User: The target is a zinc metalloprotease from Actinomycetes: MKKSLHRGGWDALNLYATTAGAYLGWAYFPGLPDARQYLDGIVVDWESMPGASSRYATRYDLGHTATHEVGHWIHLHHVFNGACNNWGDYVDDTPPQRIATRGCPIGQDSCAEPGIDSIHNYMDYSYDSCYNQFTKGQAARMQDAWLHYRATG

The starting design is a 68-residue minibinder: GRTYYNFYGKVNGENSRAELIVNEDRLVIEKFLLFGLLEKDFVDFDTKEELKKVVKENIELAKKLLSQ

Predicted starting complex, target first:
């Protein structure tokens, strides 16, 4: 399927909107071998796209599943990766986070380390209406990944 | 609590691994990651039975991906 539809090089984002079953979406990270380039891109469940269906109404219906998967495509991990352990998502300005967030629980703080949970960050599992940011540290990580993996076309 | 699954094998002739993290108390799959390659992202599940079905499917998927 992807073999016949994939277009462009490493600097081209291929987005596939399909029935994703139990997933909202998935993404391939940078660094695939050239022989596997046809796999590169992101998939989103079409029912999570704005105005497409009532299945995820009020939860995952503003198009930020795609935003989240693009984050992975440019080398970002979940903000809750590694729970409360340091270096979990490899970004200094995203505080450690023990749990994947549900909804938009203002003030959630799941780890003893300084900083509340990043529930508004696109790399959490919050509802779409809760998201509004990538951090400067995430932007730096994305920039590095673009230069090393994506800019080569 | 959380259950952690780790799988080891080969992808395109190179050693690789996959990680699956399941939180039955919250009815969520918190991670499906094929290292250096792929992450899958999930909705919350409505029942423990639905979670267990999808977990079983993802265990088999991880094994299949790591045998290529």
């Amino acid at each position: 399927m992807k073999k016949s539809l994939h277009r462009g090089g490493w600097d081209a984002l291929n987005l596939y909107a399909t029935t994703a079953g139990a997933y909202l979406g998935w993404a391939y990270f940078p660094g695939l071998p050239d022989a596997r380039q046809y796999l590169d891109g992101i998939v989103v469940d079409w029912e999570s796209m704005p105005g497409a269906s009532s299945r995820y109404a009020t939860r995952y219906d503003l198009g930020h599943t795609a935003t989240h998967e693009v984050g992975h495509w440019i080398h970002l991990h979940h903000v809750f990766n590694g729970a409360c352990n340091n270096w979990g998502d490899y970004v200094d300005d995203t505080p450690p986070q023990r749990i994947a967030t549900r909804g938009c629980p203002i003030g959630q703080d799941s780890c003893a380390e300084p900083g509340i949970d990043s529930i508004h960050n696109y790399m959490d599992y919050s509802y779409d209406s809760c998201y509004n940011q990538f951090t400067k540290g995430q932007a730096a990580r994305m920039q590095d990944a673009w230069l090393h993996y994506r800019a080569t076309g | 609590g959380r259950t952690y699954y780790n799988f080891y094998g080969k992808v395109n002739g190179e050693n690789s691994r996959a990680e699956l993290i399941v939180n039955e108390d919250r009815l969520v799959i918190e991670k499906f990651l094929l290292f250096g390659l792929l992450e899958k992202d999930f909705v919350d599940f409505d029942t423990k039975e639905e979670l267990k079905k999808v977990v079983k499917e993802n265990i088999e998927l991880a094994k299949k991906l790591l045998s290529q």

Where does it sit?

Reply: The binder's fourth strand pairs with the target's Leu24 to Phe29 stretch, beside His68, Glu69, His72 and His78, a typical zinc-binding motif. Target loops surround the site. All structures and outcomes here come from computer prediction, with no laboratory measurement. Each step makes replacements in the template, the best binder so far.

User: What happens with D41I and V54A?

Reply: Predicted affinity decreases, and the binder has no reliable placement. Its Asp41, on the fourth strand, hydrogen bonds to the target's His68, His72, His78 and Tyr125, which an isoleucine side chain cannot do. Shortening helical Val54, which touches target Ala22, may also contribute.

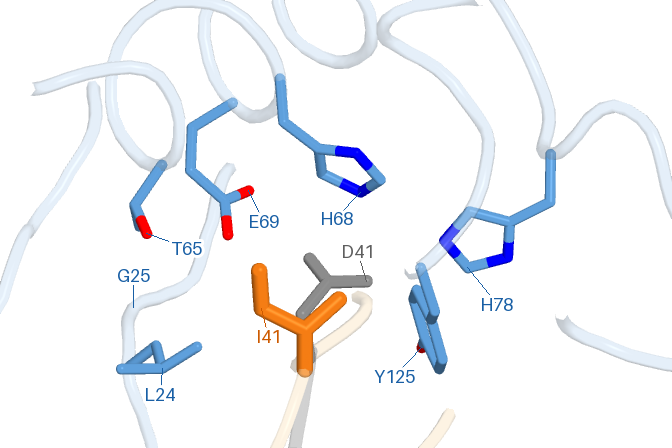
D41I near target His68, Glu69 and His78, with the old side chain gray, the new one orange and target residues blue. Throughout, dashed lines are the polar contacts of just the one model drawn; a bond that most other predictions lack is treated as absent in the text.

User: And E30Y with E39M?

Reply: The pair ranks worse, with an uncertain pose. Binder Glu30, on the third strand, only grazes the target, while Glu39, on the fourth, lies against target Phe29, His72 and His78. Methionine may be too nonpolar beside those histidines.

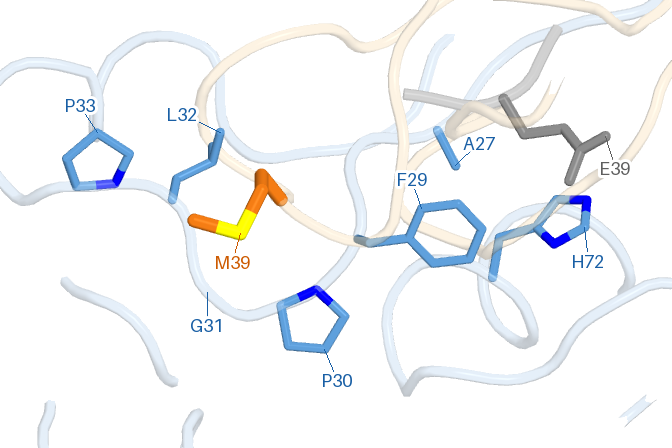
E39M, overlaid on the template's pose, near target Phe29 and His72.

User: What about L37D and K40N?

Reply: Predicted affinity increases, and this becomes the template. Binder Asp37 keeps leucine's contacts with target Tyr28, Phe29 and Leu32 and adds a salt bridge to Arg36. Binder Asn40, like lysine, rests against target Tyr23 and Trp26. The new charge pair is a plausible cause, though it is not isolated.

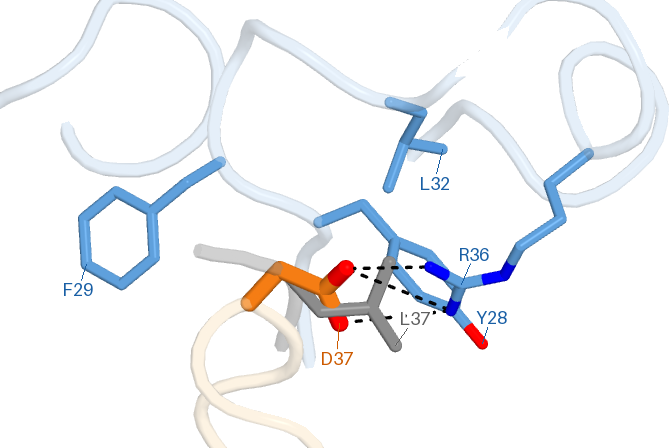
L37D with target Tyr28, Phe29, Leu32 and Arg36.

User: How do D37E and E39Q fare?

Reply: They are predicted to be tolerated, ranking about level, so the template stays. Binder Glu37 still pairs with target Arg36, and Gln39 retains all of glutamate's contacts. Position 39 apparently does not need a charge.

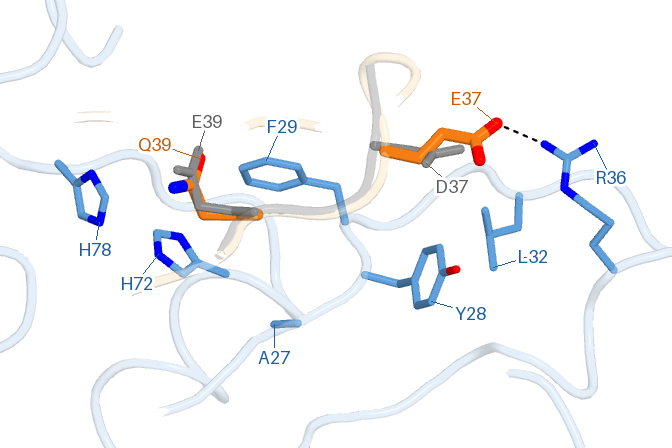
D37E and E39Q near target Arg36, His72 and His78.

User: What do V43P and N58Q do?

Reply: The design ranks better, and both are carried forward. In the binder's loop, Pro43 gives up valine's backbone hydrogen bond to target Ala22 but adds Tyr60 to its contacts with Leu24 and Tyr56. Its ring may suit this aromatic patch. The binder's helical Gln58 keeps the hydrogen bond to target Tyr23 and now also leans on it.

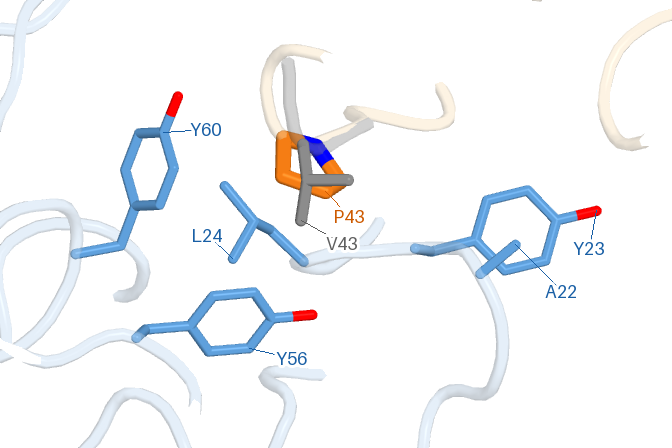
V43P with target Leu24, Tyr56 and Tyr60.

User: What about I29L, E30H and D44Q?

Reply: Predicted affinity decreases sharply, and no dependable pose emerges. Binder Ile29 skims target Tyr125 and Glu30 touches Ala100, but the loop residue Asp44 forms salt bridges with target Arg59 and Arg102 and hydrogen bonds with Tyr60 and Tyr127. Losing that charge is the likeliest explanation.

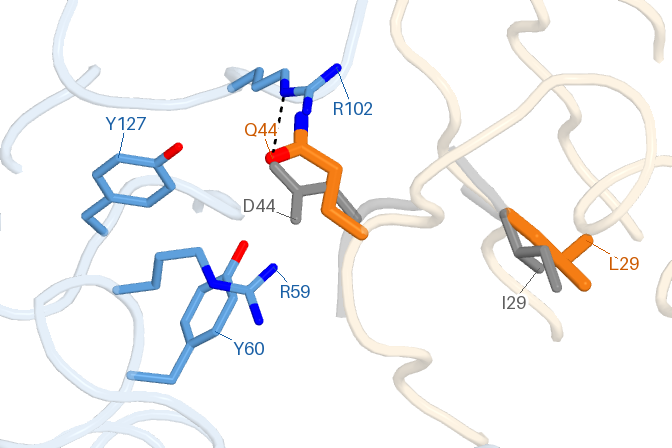
D44Q and I29L, with target Arg59, Tyr60, Arg102 and Tyr127.

User: And R26K with E39R?

Reply: This ranks far worse, leaving the placement unresolved. Lysine is a mild substitute for the binder's loop residue Arg26, which contacts target Ile99 and Arg102. Arginine at 39 seems more disruptive, bringing a long, positive side chain toward the target's histidines.

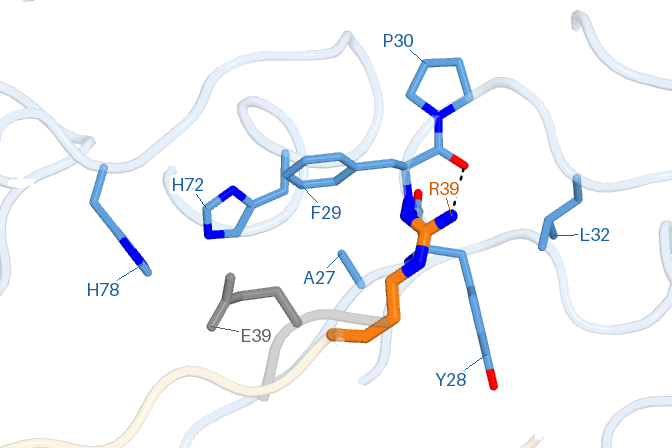
E39R near target Phe29, His72 and His78.

User: What follows from L38F and D41F?

Reply: They are predicted to be very damaging, with no trustworthy pose. Binder Leu38 lies against target Trp26 and Tyr28, where a ring might crowd. Phenylalanine at 41 cannot supply aspartate's hydrogen bonds to the target's histidines.

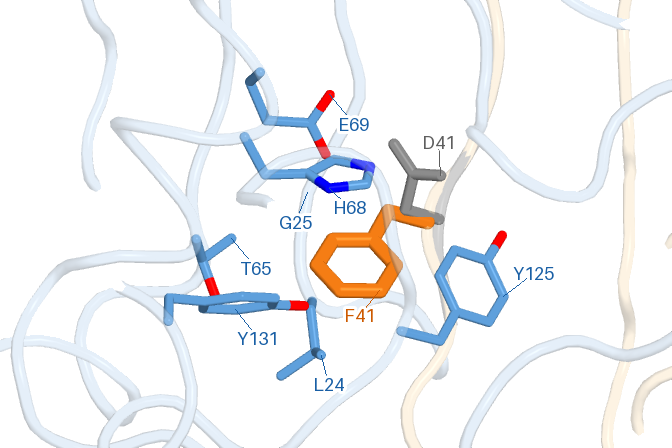
D41F near target His68, Glu69 and Tyr125.

User: How about L38M and F42R?

Reply: Predicted affinity decreases greatly. Binder Met38 keeps leucine's partners. In the loop, Arg42 still touches target Tyr23 but trades phenylalanine's nonpolar contact with Ala22 for a hydrogen bond to its backbone. The spot may prefer an aromatic ring, though these modest shifts do not fully explain the drop.

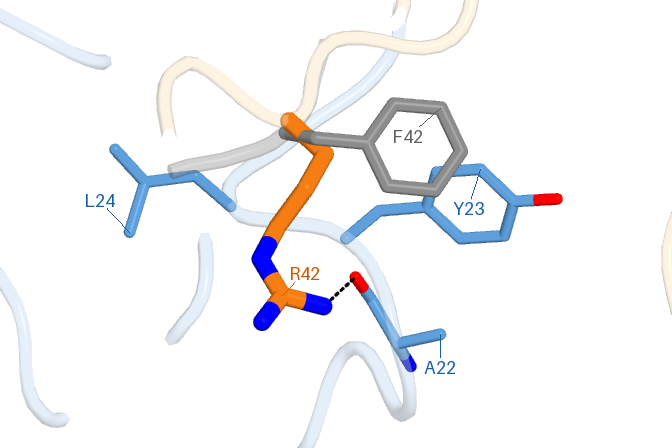
F42R with target Ala22, Tyr23 and Leu24.

User: And F35E with E39V?

Reply: The variant ranks far worse and cannot be placed reliably. The binder's loop residue Phe35 only brushes target Arg36, so suspicion falls on position 39, where short, branched valine lacks glutamate's reach and polar tip.

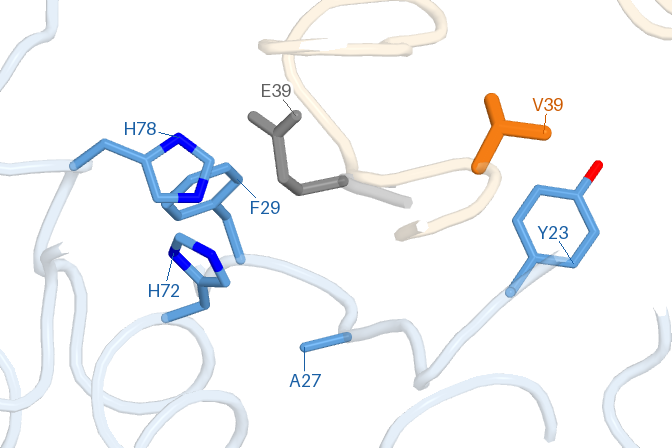
E39V, overlaid on the template's pose, near target Phe29, His72 and His78.

User: What do N40I and D41G give?

Reply: Predicted affinity decreases. Binder Ile40 keeps asparagine's contacts, and Gly41 preserves the backbone pairing with target Leu24 and Gly25. The hydrogen bonds to the target's histidines and Tyr125 vanish from position 41, suggesting that strand pairing cannot make up for them.

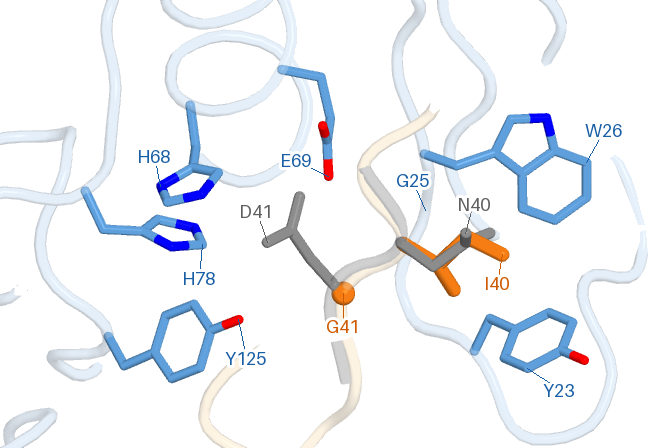
D41G and N40I near target Tyr23, Trp26, His68 and His78.

User: What about R26W and F32L?

Reply: Together they are predicted to be highly damaging, and the pose is uncertain. Tryptophan may be too bulky where binder Arg26 meets target Ile99. Binder Phe32, on the third strand, scarcely reaches target Tyr23, but could support the binder's own fold.

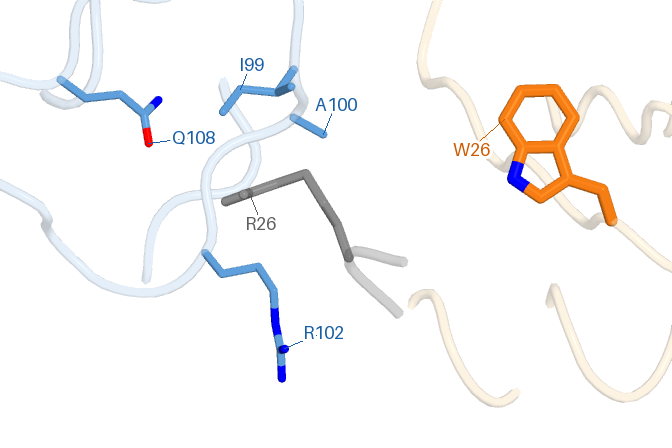
R26W, overlaid on the template's pose, near target Ile99 and Arg102.

User: And R26F with F32Q?

Reply: This too ranks far worse, without a convincing pose. Both steps put a ring at binder position 26 and remove one at 32, so the two effects cannot be separated.

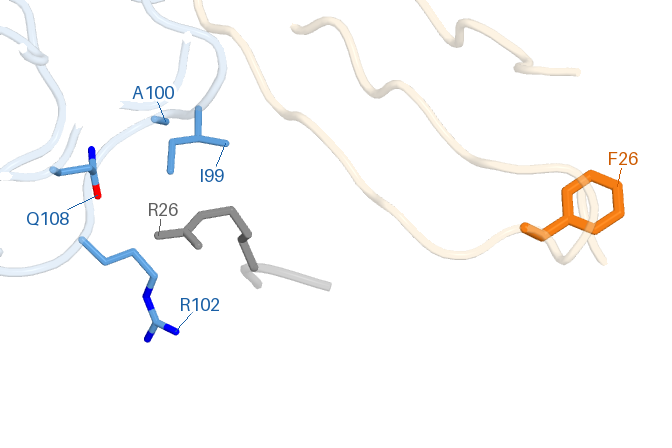
R26F, overlaid on the template's pose, near target Ile99 and Arg102.

User: How do D37N and D44V fare?

Reply: Predicted affinity decreases steeply. Binder Asn37 loses the salt bridge to target Arg36, and Val44 loses those to Arg59 and Arg102. Binder Asp46 picks up the latter two arginines, apparently without making up the loss.

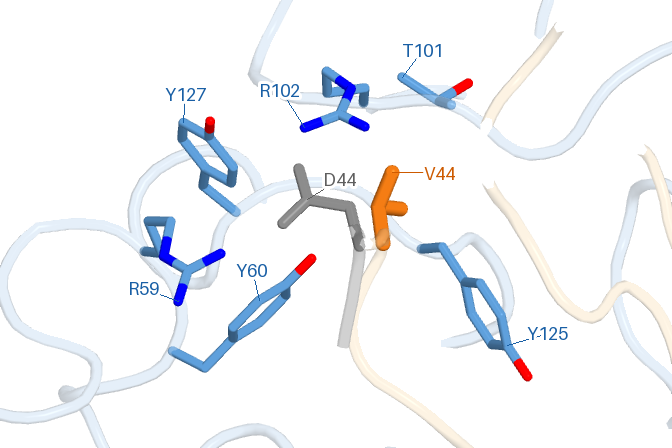
D44V near target Arg59, Tyr60, Arg102 and Tyr127.

User: What happens with R2E, R26I and V28M?

Reply: The trio is predicted to be advantageous and enters the template. Binder Glu2 loses arginine's hydrogen bond to the backbone of target Arg98, while Ile26 keeps the contacts with Ile99 and Arg102. On the third strand, Met28 adds target Ala100 to valine's partners, Arg102 and Tyr125, and binder Glu30 and Lys31 gain hydrogen bonds to target Ala100 and Asn81. A snugger fit with less positive charge near the target's arginines may explain the gain.

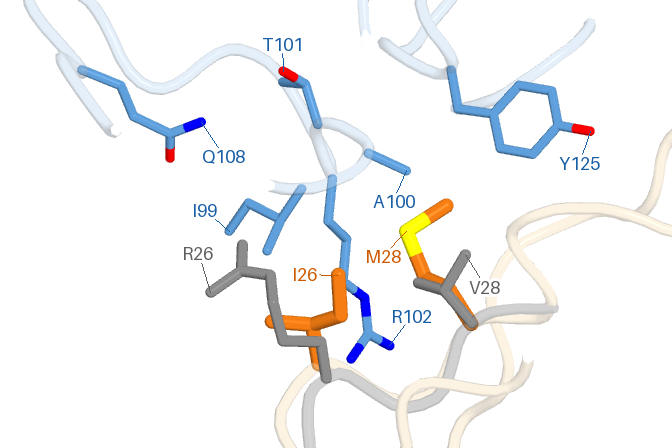
R26I and V28M with target Ile99, Ala100, Arg102 and Tyr125.

User: And M28V with D37N?

Reply: The design ranks far worse. The binder shifts, and neither position keeps a steady target contact. Since earlier templates carry Val28, losing the salt bridge to target Arg36 is the stronger suspect.

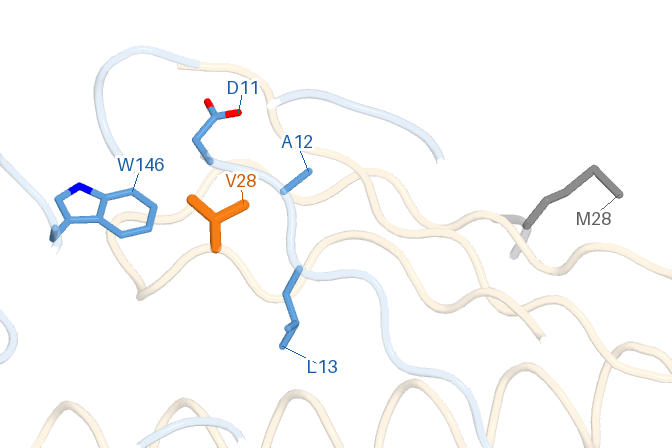
M28V, with the template overlaid on the new pose, near target Asp11, Ala12, Leu13 and Trp146.

User: What about D37K, D41Y and P43E?

Reply: A large decrease in affinity is predicted, with no credible placement. Binder Lys37 would face the like charge of target Arg36, Tyr41 puts bulk among the histidines, and Glu43 brings charge to proline's largely aromatic patch. Any could contribute.

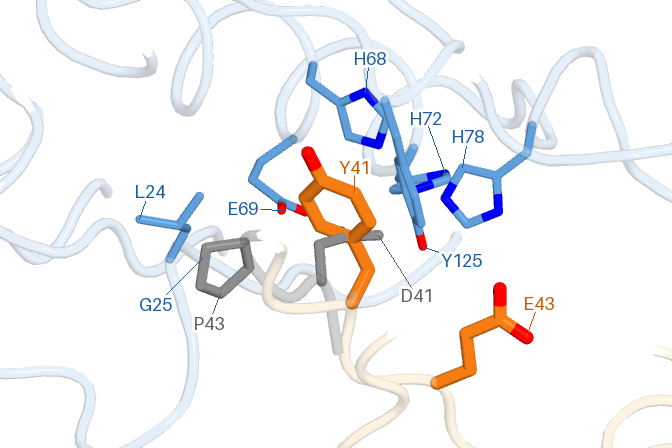
D41Y and P43E near target Leu24, His68, His72 and Tyr125.

User: Which design ranks best overall, and what does this target want?

Reply: The best carries R2E, R26I, V28M, L37D, K40N, V43P and N58Q, and ranks far better than the start, with a confidently predicted interface: GETYYNFYGKVNGENSRAELIVNEDILMIEKFLLFGDLENDFPDFDTKEELKKVVKEQIELAKKLLSQ

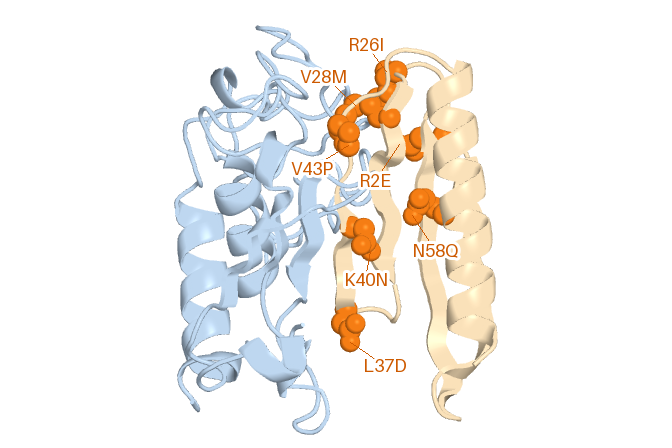
The final complex, with the target pale blue, the binder pale orange and side chains that differ from the start as orange spheres.

The predictions favor a binder strand paired with the target's Leu24 to Phe29 stretch and anchored by acidic side chains: Asp41 at the histidines, Asp44 at Arg59 and Arg102, and aspartate or glutamate at 37 facing Arg36. Binder position 39 suits glutamate or glutamine.

Around these anchors, the favored binder has Leu38 against target Trp26 and Tyr28, Phe42 and Gln58 against Tyr23, Pro43 by Tyr56 and Tyr60, and Ile26 and Met28 along the Ile99 to Arg102 loop.

The predictions argue against removing the anchors' charges, putting nonpolar or positive side chains at binder position 39, or combining a ring at 26 with the loss of Phe32. Every step changes several residues, so these individual preferences remain inferences.